The starting design is a 63-residue helical minibinder, and its target is a bacterial flavin-nucleotide-binding protein. All structures and binding effects here are predictions from computer-generated interfaces, not measurements.

Target sequence: MDQYHPKRKRNEIISEGEKTALLKAGNHVTIALCDNNIPYIVTMSYGLDAECNVLYFHCANKGDKLDFIRKNANACATLIKDNGYLETRCDHDYESLVIRGAMCIVDELAEKKHGLQIILNHLEKDPQPIFDRNIKDDHSYDGVTIIKMSIDSSIGKKYMG

Starting design: MTRIERAKSKLGVAGFLAMSDADDDDRENIEELLEEVLELAPDHPEIRAEARELLEEVRRQRQ

The predicted pose of the binder on its target:
């Protein structure tokens, strides 16, 4: 008698290349922060520095997210690519990525410039008009905070209908 | 930097931050920048008009 077990479920762990493709195609992640058992959640647009395996973010110079990061650098971020509901199958087609790493505020001007370039290259077809109009010189960076998140580990899954 | 150069720089940064996915804390910072623009440029109608328009937009988003 055949004792074969049922087929595996429809979710699969994705490869490192597929994780990179998800990050390159995505534009924002939702970030969980925590200080003294108090959670905080924020969604931010990012740029992927694939060579250095980090995410860069920008924001203004004050706020709760920065206070949380300064007290606890540990962060967990998620990205979901929703491929849609599969009509007639009562199912969903989506991919997810959960990233764990450390967040820190970038202090050095050269890295702030690099980080903002990574972010805008990721999000914009042509970032130059934004630099020309809004971020004209080194003093502009005094008004912008750049955050870096290391990608220390990640798990990616796809849920096929 | 002159007062007007500082005002233009702050206005540019405020515009950049406001076009992004700003949260409420970011919007508060943008308001502070724009109030500084108005202080630095009392006699420059075009700078002031742009700052006021952006300030109105940011305040609307907080309410």
């Amino acid at each position: 008698m055949d004792q074969y077990h049922p087929k595996r479920k429809r979710n699969e762990i994705i490869s490192e290349g597929e994780k990179t493709a998800l990050l390159k195609a995505g534009n924002h992640v939702t970030i969980a922060l925590c200080d003294n058992n108090i959670p905080y959640i924020v969604t931010m647009s990012y740029g992927l520095d694939a060579e250095c395996n980090v995410l860069y973010f920008h924001c203004a110079n004050k706020g709760d997210k920065l206070d949380f990061i300064r007290k606890n650098a540990n962060a967990c971020a998620t990205l979901i690519k929703d491929n849609g509901y599969l009509e007639t199958r009562c199912d969903h087609d989506y991919e997810s990525l959960v990233i764990r790493g450390a967040m820190c505020i970038v202090d050095e001007l050269a890295e702030k410039k690099h980080g903002l370039q990574i972010i805008l290259n990721h999000l914009e077809k042509d970032p130059q008009p934004i630099f020309d109009r809004n971020i004209k010189d080194d003093h502009s960076y005094d008004g912008v905070t750049i955050i870096k998140m290391s990608i220390d580990s990640s798990i990616g899954k796809k849920y096929m209908g | 930097m002159t007062r007007i150069e500082r005002a233009k720089s702050k206005l540019g940064v405020a515009g950049f931050l406001a076009m992004s996915d700003a949260d409420d804390d970011d919007r508060e910072n943008i308001e502070e920048l724009l109030e500084e623009v108005l202080e630095l440029a009392p006699d420059h109608p075009e700078i002031r008009a742009e700052a006021r328009e952006l300030l109105e937009e940011v305040r609307r988003q907080r309410q």

The binder's first helix sets Phe16 into a largely hydrophobic pocket lined by target His58, Leu116, Leu120, Ile130, Asn134, Ile135 and Val144. In the following loop, binder Ser20 and Asp21 hydrogen-bond to target His58 and Ser45, respectively. Further along, binder Asp23 and Asp26 form salt bridges with target Lys65, and binder Glu32 pairs with target Lys62. Each step mutates the best design so far.

## Step 1: Positions 9 and 19

Problem: A colleague thinks p.Ser9Glu with p.Met19Gln weakens binding. Do the predictions agree?

Solution: Yes, predicted binding is far weaker. In the first helix, Glu9 reaches target His139 but lies near target Asp137, which may repel it. In the loop, polar Gln19 only grazes target Ile130, where methionine rested. The starting design stays.

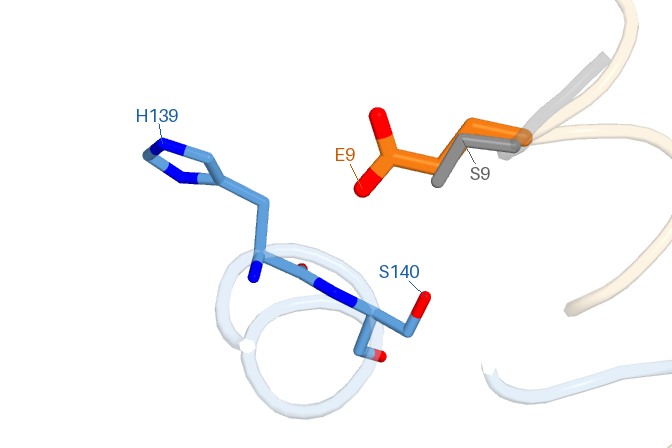
The p.Ser9Glu mutation, with the old side chain in gray, the new one in orange, and target His139 and Ser140 in blue. In every panel, a dashed line is a polar contact in that particular model; only those that persist from model to model count as bonds in the text.

## Step 2: Positions 19 and 43

Problem: What affinity change is expected from p.Met19Leu with p.Asp43Asn?

Solution: None to speak of is predicted, and neither is kept. Leu19 gives up target Ile130 and brushes target Asn134, so methionine's contact seems dispensable in this design. Loop position 43 has no lasting target contact either way.

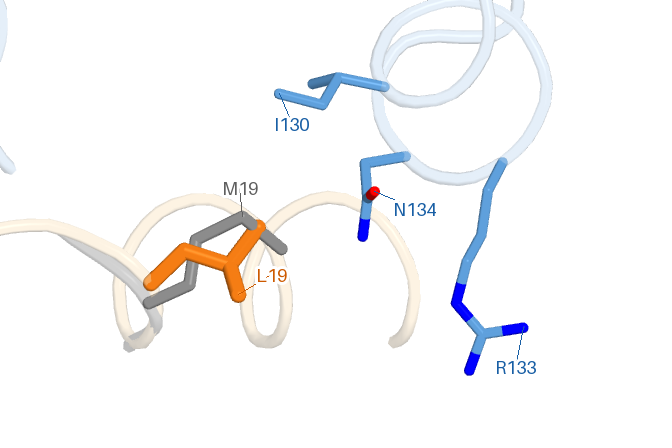
The p.Met19Leu mutation beside target Ile130, Arg133 and Asn134.

## Step 3: Positions 17, 21, 25 and 32

Problem: How do p.Leu17Met, p.Asp21Trp, p.Asp25Glu and p.Glu32Gln alter the interaction?

Solution: The predicted interaction is greatly diminished, and the set is dropped. The original residues meet target Ala60, Ser45, Asp64 and Lys62, respectively. Disturbing them together may remove too much support, but the variant cannot be placed reliably, so its contacts are unknown.

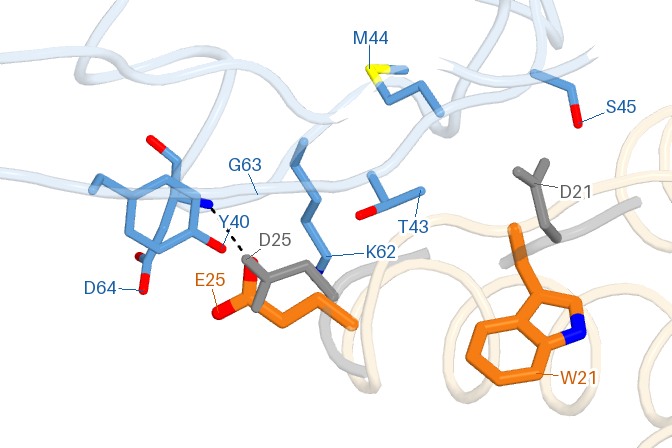
The p.Asp25Glu and p.Asp21Trp mutations near target Thr43, Ser45, Gly63 and Asp64.

## Step 4: Positions 16 and 23

Problem: Does p.Phe16Tyr with p.Asp23Glu raise, lower or preserve binding?

Solution: It sharply lowers predicted binding, so both are discarded. Tyr16 hydrogen-bonds to target His58 but loses target Val144, while Glu23 keeps the salt bridge to target Lys65 and adds contact with target Val42. Burying a hydroxyl among greasy side chains may cost more than the new bond repays, although the tyrosine is not tested alone.

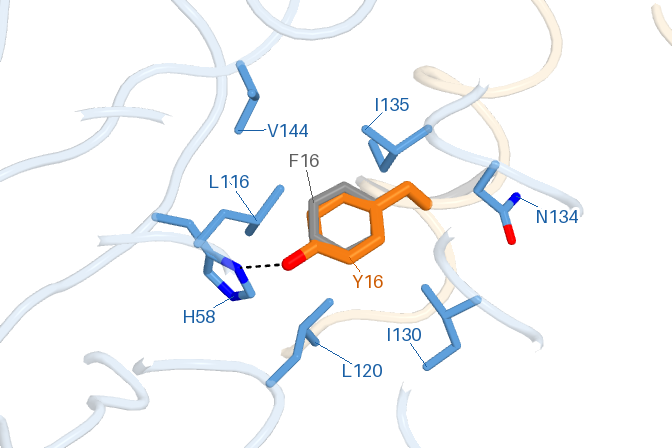
The p.Phe16Tyr mutation among target His58, Leu116, Leu120 and Val144.

## Step 5: Positions 16, 20, 26 and 32

Problem: Are p.Phe16Tyr, p.Ser20Tyr, p.Asp26Trp and p.Glu32Tyr likely to reinforce the interaction?

Solution: No, they are predicted to undermine it severely. Tyr16 again bonds to target His58, and Tyr20 reaches target Glu124. In the second helix, however, Trp26 and Tyr32 forfeit the salt bridges to target Lys65 and Lys62, and the bond to the target's Ala60 backbone goes too. These losses plausibly outweigh the gains, and the starting design stands.

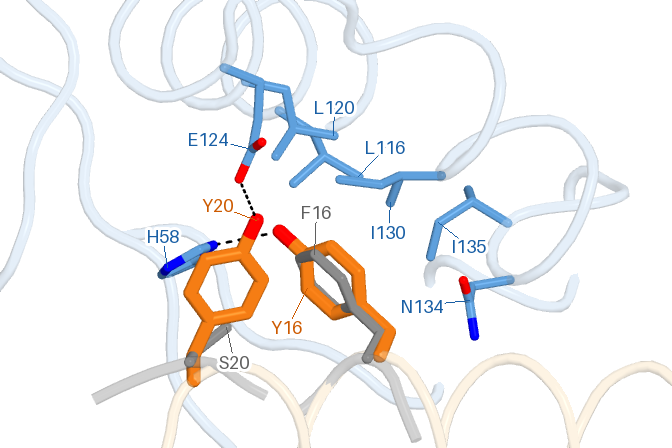
The p.Phe16Tyr and p.Ser20Tyr mutations with target His58, Leu120 and Glu124.

## Step 6: Positions 16, 23, 25 and 26

Problem: How does a variant with p.Phe16Leu, p.Asp23Ser, p.Asp25Asn and p.Asp26Asn bind compared with the best design so far?

Solution: It is predicted to bind far more weakly and is set aside. The binder shifts, with Leu16 lying against target Asn134 and Ile135 and Ser23 hydrogen-bonding to target Thr43. Neutralizing the aspartates removes the salt bridges to target Lys65, which may have held the binder in position.

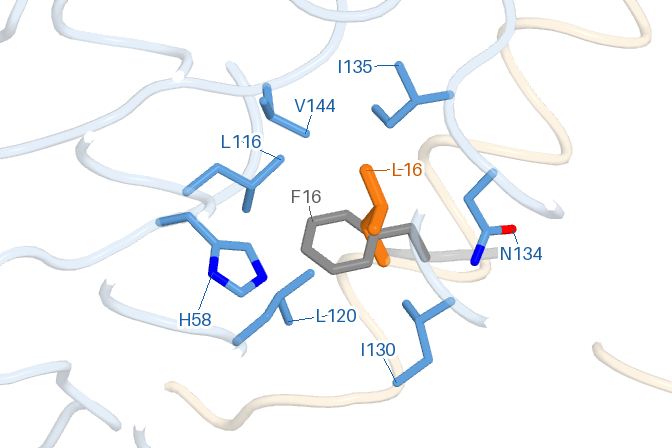
The p.Phe16Leu mutation with target His58, Asn134 and Ile135.

## Step 7: Positions 9 and 20

Problem: Is a colleague justified in expecting poorer binding from p.Ser9Thr with p.Ser20Tyr?

Solution: No, predicted binding is stronger, and both mutations carry forward. With its extra methyl group, Thr9 settles against target His139 and Ser140, the latter only grazed by serine. Tyr20 trades serine's hydrogen bond to target His58 for one to target Glu124 and lays its ring against target His58, Leu120 and Leu123. Fuller packing at either site could explain the gain.

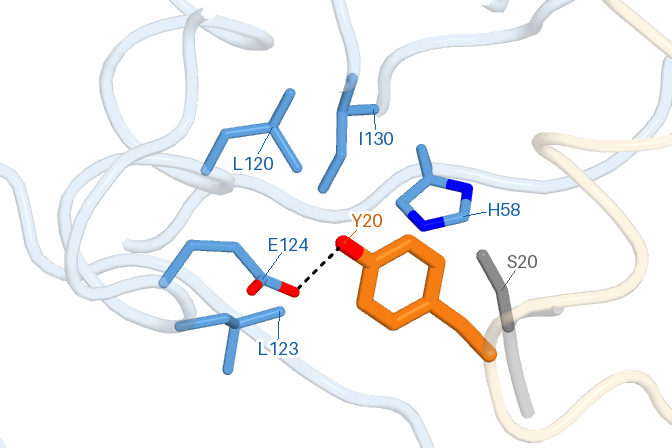
The p.Ser20Tyr mutation beside target His58, Leu120, Leu123 and Glu124.

## Step 8: Positions 15, 23, 26 and 29

Problem: What should happen to affinity with p.Gly15Pro, p.Asp23Ala, p.Asp26His and p.Asn29Tyr?

Solution: A large decrease is predicted, so none is kept. No trustworthy arrangement of the complex emerges, leaving only chemical inference. The acids that paired with target Lys65 are gone, a bulky ring replaces Asn29 beside target Ala60, and proline may distort the first helix.

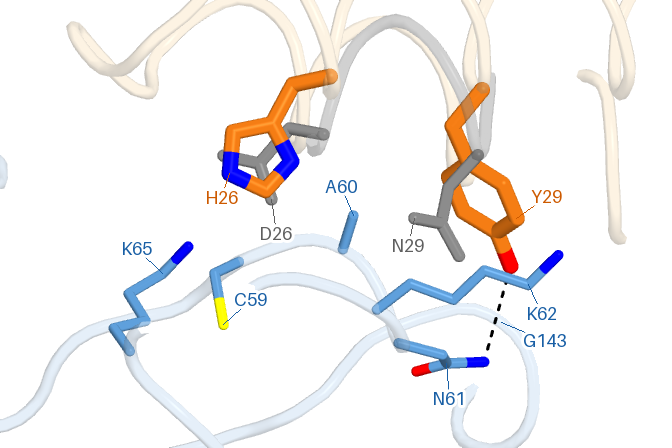
The p.Asp26His and p.Asn29Tyr mutations near target Ala60, Lys62 and Lys65.

## Step 9: Positions 12 and 25

Problem: What do p.Gly12Gln and p.Asp25Glu do to the interaction?

Solution: They greatly diminish it in the prediction, and both are dropped. Gly12 had bonded through its backbone to target Asn134, and Asp25 to the backbone of target Asp64. Longer side chains might fit these close approaches poorly, but the variant's placement is too uncertain to tell.

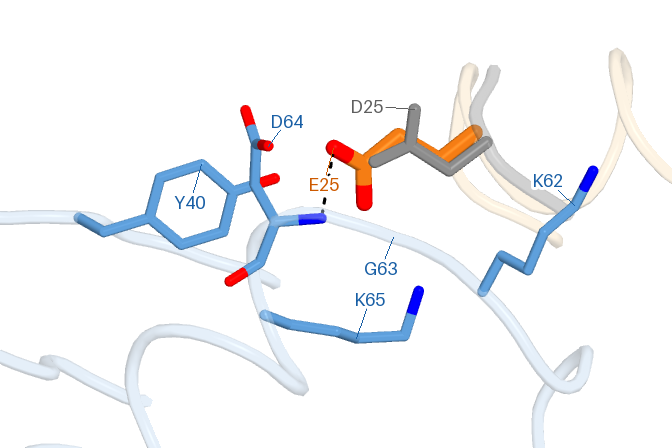
The p.Asp25Glu mutation near target Gly63, Asp64 and Lys65.

## Step 10: Positions 1, 16, 20 and 38

Problem: Is binding raised, lowered or preserved by p.Met1Arg, p.Phe16Leu, p.Tyr20Gly and p.Leu38Met?

Solution: Predicted binding is raised, and all four carry forward. Leu16 nestles against target Leu116, Leu120 and Val144, while Gly20 surrenders tyrosine's contacts. The backbones of binder Leu16 and Met19 now hydrogen-bond to target His58, Met19 gains target Leu120, and binder Leu17 gains target Val144. Smaller side chains may let this stretch sit closer, though no single mutation can take the credit. Arg1 touches target His139 as methionine did, and position 38 stays off the interface.

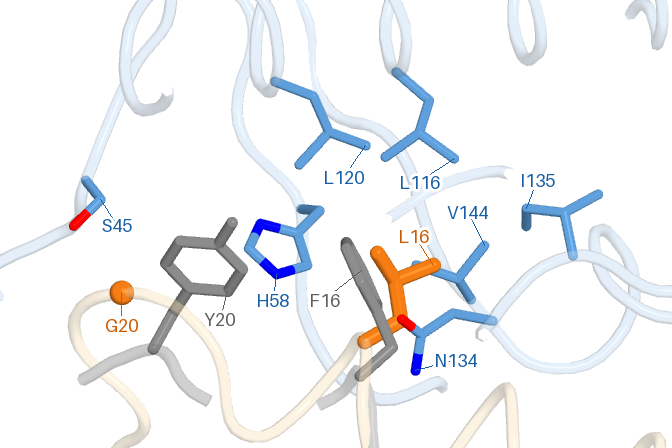
The p.Phe16Leu and p.Tyr20Gly mutations with target Ser45, His58, Leu116, Leu120 and Val144.

## Step 11: Positions 8 and 29

Problem: Is p.Lys8Arg with p.Asn29Gln likely to strengthen the interaction?

Solution: No, it is predicted to stay much as it is, and neither is adopted. Arg8 skims target Lys136, just as lysine did. The longer Gln29 keeps target Ala60 and adds hydrogen bonds to the backbone of target Asn61 and Lys62, perhaps merely replacing bonds to water.

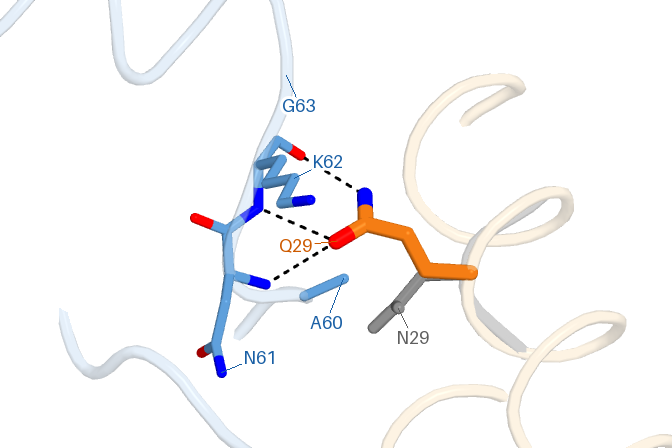
The p.Asn29Gln mutation beside target Ala60, Asn61 and Lys62.

## Step 12: Positions 17, 19, 29 and 50

Problem: With p.Leu17Phe, p.Met19Phe, p.Asn29Asp and p.Glu50Leu, how does binding compare with the best design so far?

Solution: Modelled binding is far weaker, and the set is rejected. Phe17 keeps leucine's neighbors, and Asp29 bonds to the backbone of target Asn61. Phe19, however, loses methionine's hold on target His58, Leu120, Glu124 and Ile130, possibly because a rigid ring cannot follow the same path. In the third helix, Leu50 loses only a glancing contact with target Arg133.

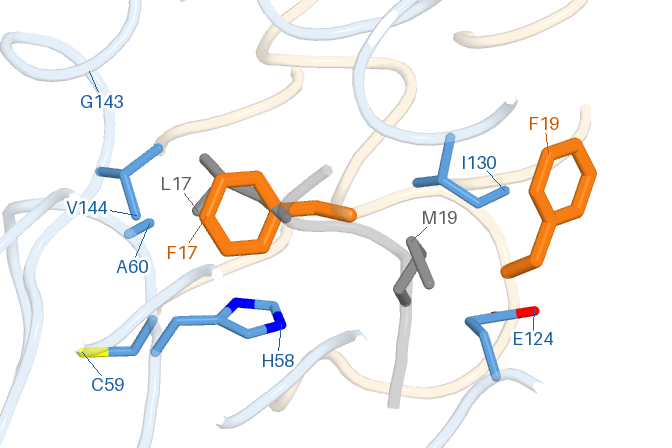
The p.Leu17Phe and p.Met19Phe mutations with target His58, Ala60, Ile130 and Val144.

## Step 13: Positions 17, 20, 23 and 26

Problem: A colleague suspects that p.Leu17Met, p.Gly20Tyr, p.Asp23Phe and p.Asp26Glu make a poorer binder. Is that so?

Solution: Yes, predicted binding is much poorer, and nothing is kept. Met17 loses target Cys59 and Val144, and Phe23 swaps the salt bridge with target Lys65 for contact with target His28 and Thr43. Glu26 preserves aspartate's interactions. Tyr20 regains its bond to target Glu124, so a residue from an earlier improvement is no guarantee in new company.

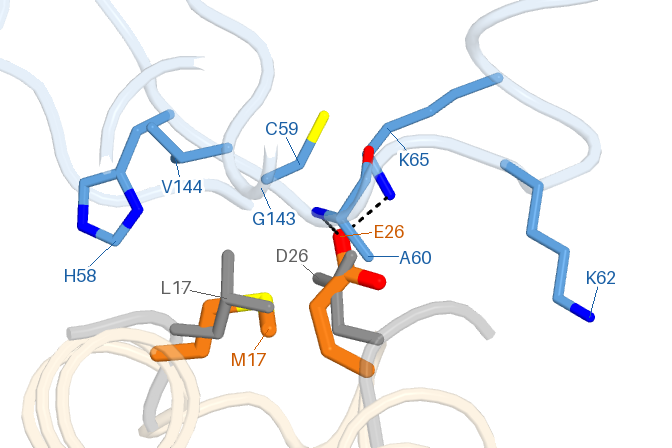
The p.Asp26Glu and p.Leu17Met mutations near target Cys59, Ala60, Lys65 and Val144.

## Step 14: Positions 1, 12, 19 and 26

Problem: What is the expected affinity change for p.Arg1Asn, p.Gly12Gln, p.Met19Thr and p.Asp26Lys?

Solution: A large decrease is expected, so these are discarded. Lys26 puts a positive charge where an acid paired with target Lys65, a likely penalty. Asn1 lets go of target His139, Gln12 touches target Asn134 without glycine's backbone bond, and the shorter Thr19 no longer reaches target Glu124.

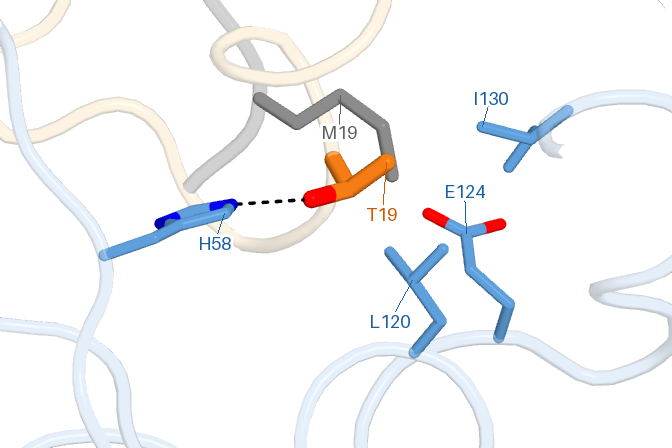
The p.Met19Thr mutation with target His58, Leu120, Glu124 and Ile130.

## Step 15: Positions 16, 21, 24 and 46

Problem: How is the interaction altered by p.Leu16Phe, p.Asp21Pro, p.Asp24Glu and p.Glu46Ala?

Solution: The computed interaction is diminished, and the set is dropped. Phe16 recovers its broad pocket contacts, but binder Leu17 loses target Cys59 and Val144, suggesting that the ring displaces its neighbors. Pro21 gives up hydrogen bonding to target Ser45. Positions 24 and 46 make no lasting contact before or after.

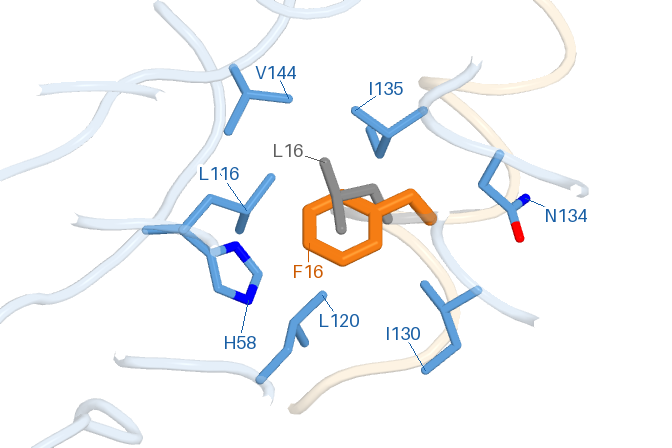
The p.Leu16Phe mutation among target His58, Leu116, Leu120, Ile135 and Val144.

## Step 16: Positions 1, 13, 19 and 29

Problem: Do p.Arg1Trp, p.Val13Ser, p.Met19Ile and p.Asn29Lys raise, lower or preserve binding?

Solution: They lower predicted binding steeply and are not kept. Trp1 and Lys29 retain contact with target His139 and Ala60, respectively. The small, polar Ser13 loses target Ser140, branched Ile19 loses target Glu124, and binder Leu16 slips off target Leu120. Looser seating of the first helix may be responsible.

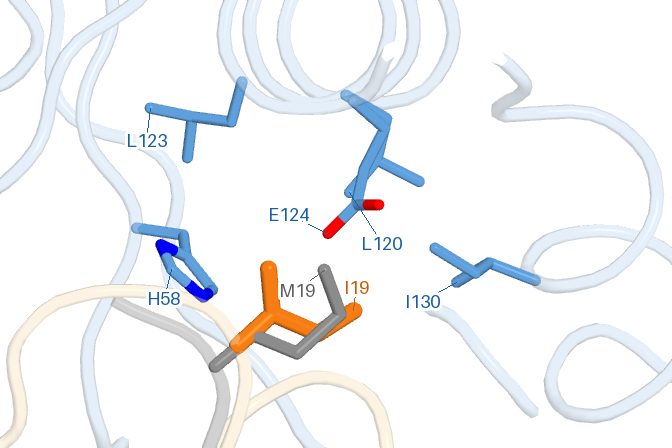
The p.Met19Ile mutation beside target His58, Leu120, Glu124 and Ile130.

## Step 17: Positions 8, 21, 31 and 33

Problem: Is the interaction likely to be reinforced by p.Lys8Glu, p.Asp21Pro, p.Glu31Ile and p.Leu33Met?

Solution: No, it is predicted to be about the same, and the set is not adopted. Positions 8, 31 and 33 touch the target lightly at most. Pro21 again loses hydrogen bonding to target Ser45, and the backbone bonds from binder Leu16 and Met19 to target His58 disappear. The contacts do not explain why this costs so little.

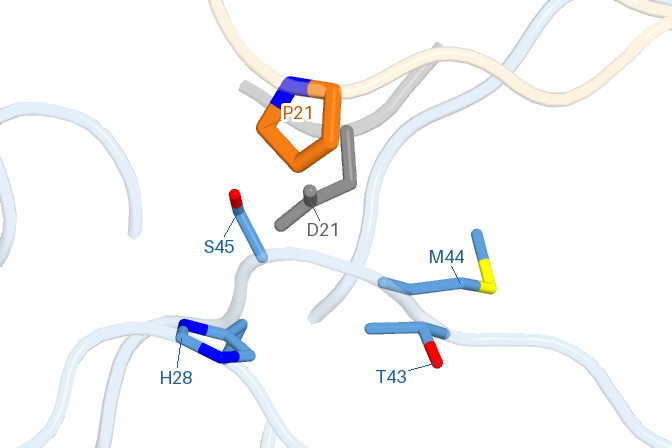
The p.Asp21Pro mutation near target Thr43, Met44 and Ser45.

## What this target wants

The best design overall comes from step 10 and is predicted to bind better than the start, with a confidently modelled interface. It carries p.Met1Arg, p.Ser9Thr, p.Phe16Leu, p.Ser20Gly and p.Leu38Met.

Final design: RTRIERAKTKLGVAGLLAMGDADDDDRENIEELLEEVMELAPDHPEIRAEARELLEEVRRQRQ

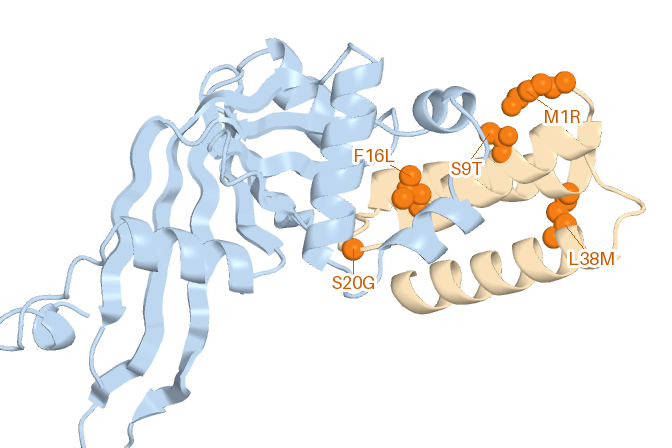
The final complex, with the target in pale blue, the binder in pale orange, and side chains that differ from the start as orange spheres.

The predictions favor a binder with moderately sized hydrophobic side chains at its center: Leu16 against target Leu116, Leu120 and Val144, Leu17 against target Cys59 and Ala60, and flexible Met19 across target Leu120 and Ile130. Binder Thr9, Gly12 and Val13 seat the first helix. Positions 16 and 20 seem best chosen together, as phenylalanine with tyrosine or, in the best design, leucine with glycine.

They also favor short acids, with binder Asp23 and Asp26 facing target Lys65 and binder Asp25 bonding to the nearby target backbone. Every variant that changes one of these fares far worse, though always alongside other mutations. Binder positions 8 and 21 appear more forgiving, and the backbone bonds to target His58 can be lost without a clear penalty.

With the same caution about combined mutations, the predictions argue against an acid at binder position 9, glutamine at 12, tyrosine at 16, replacing Leu17, a polar, aromatic or beta-branched residue at 19, and removing the negative charges that face target Lys65.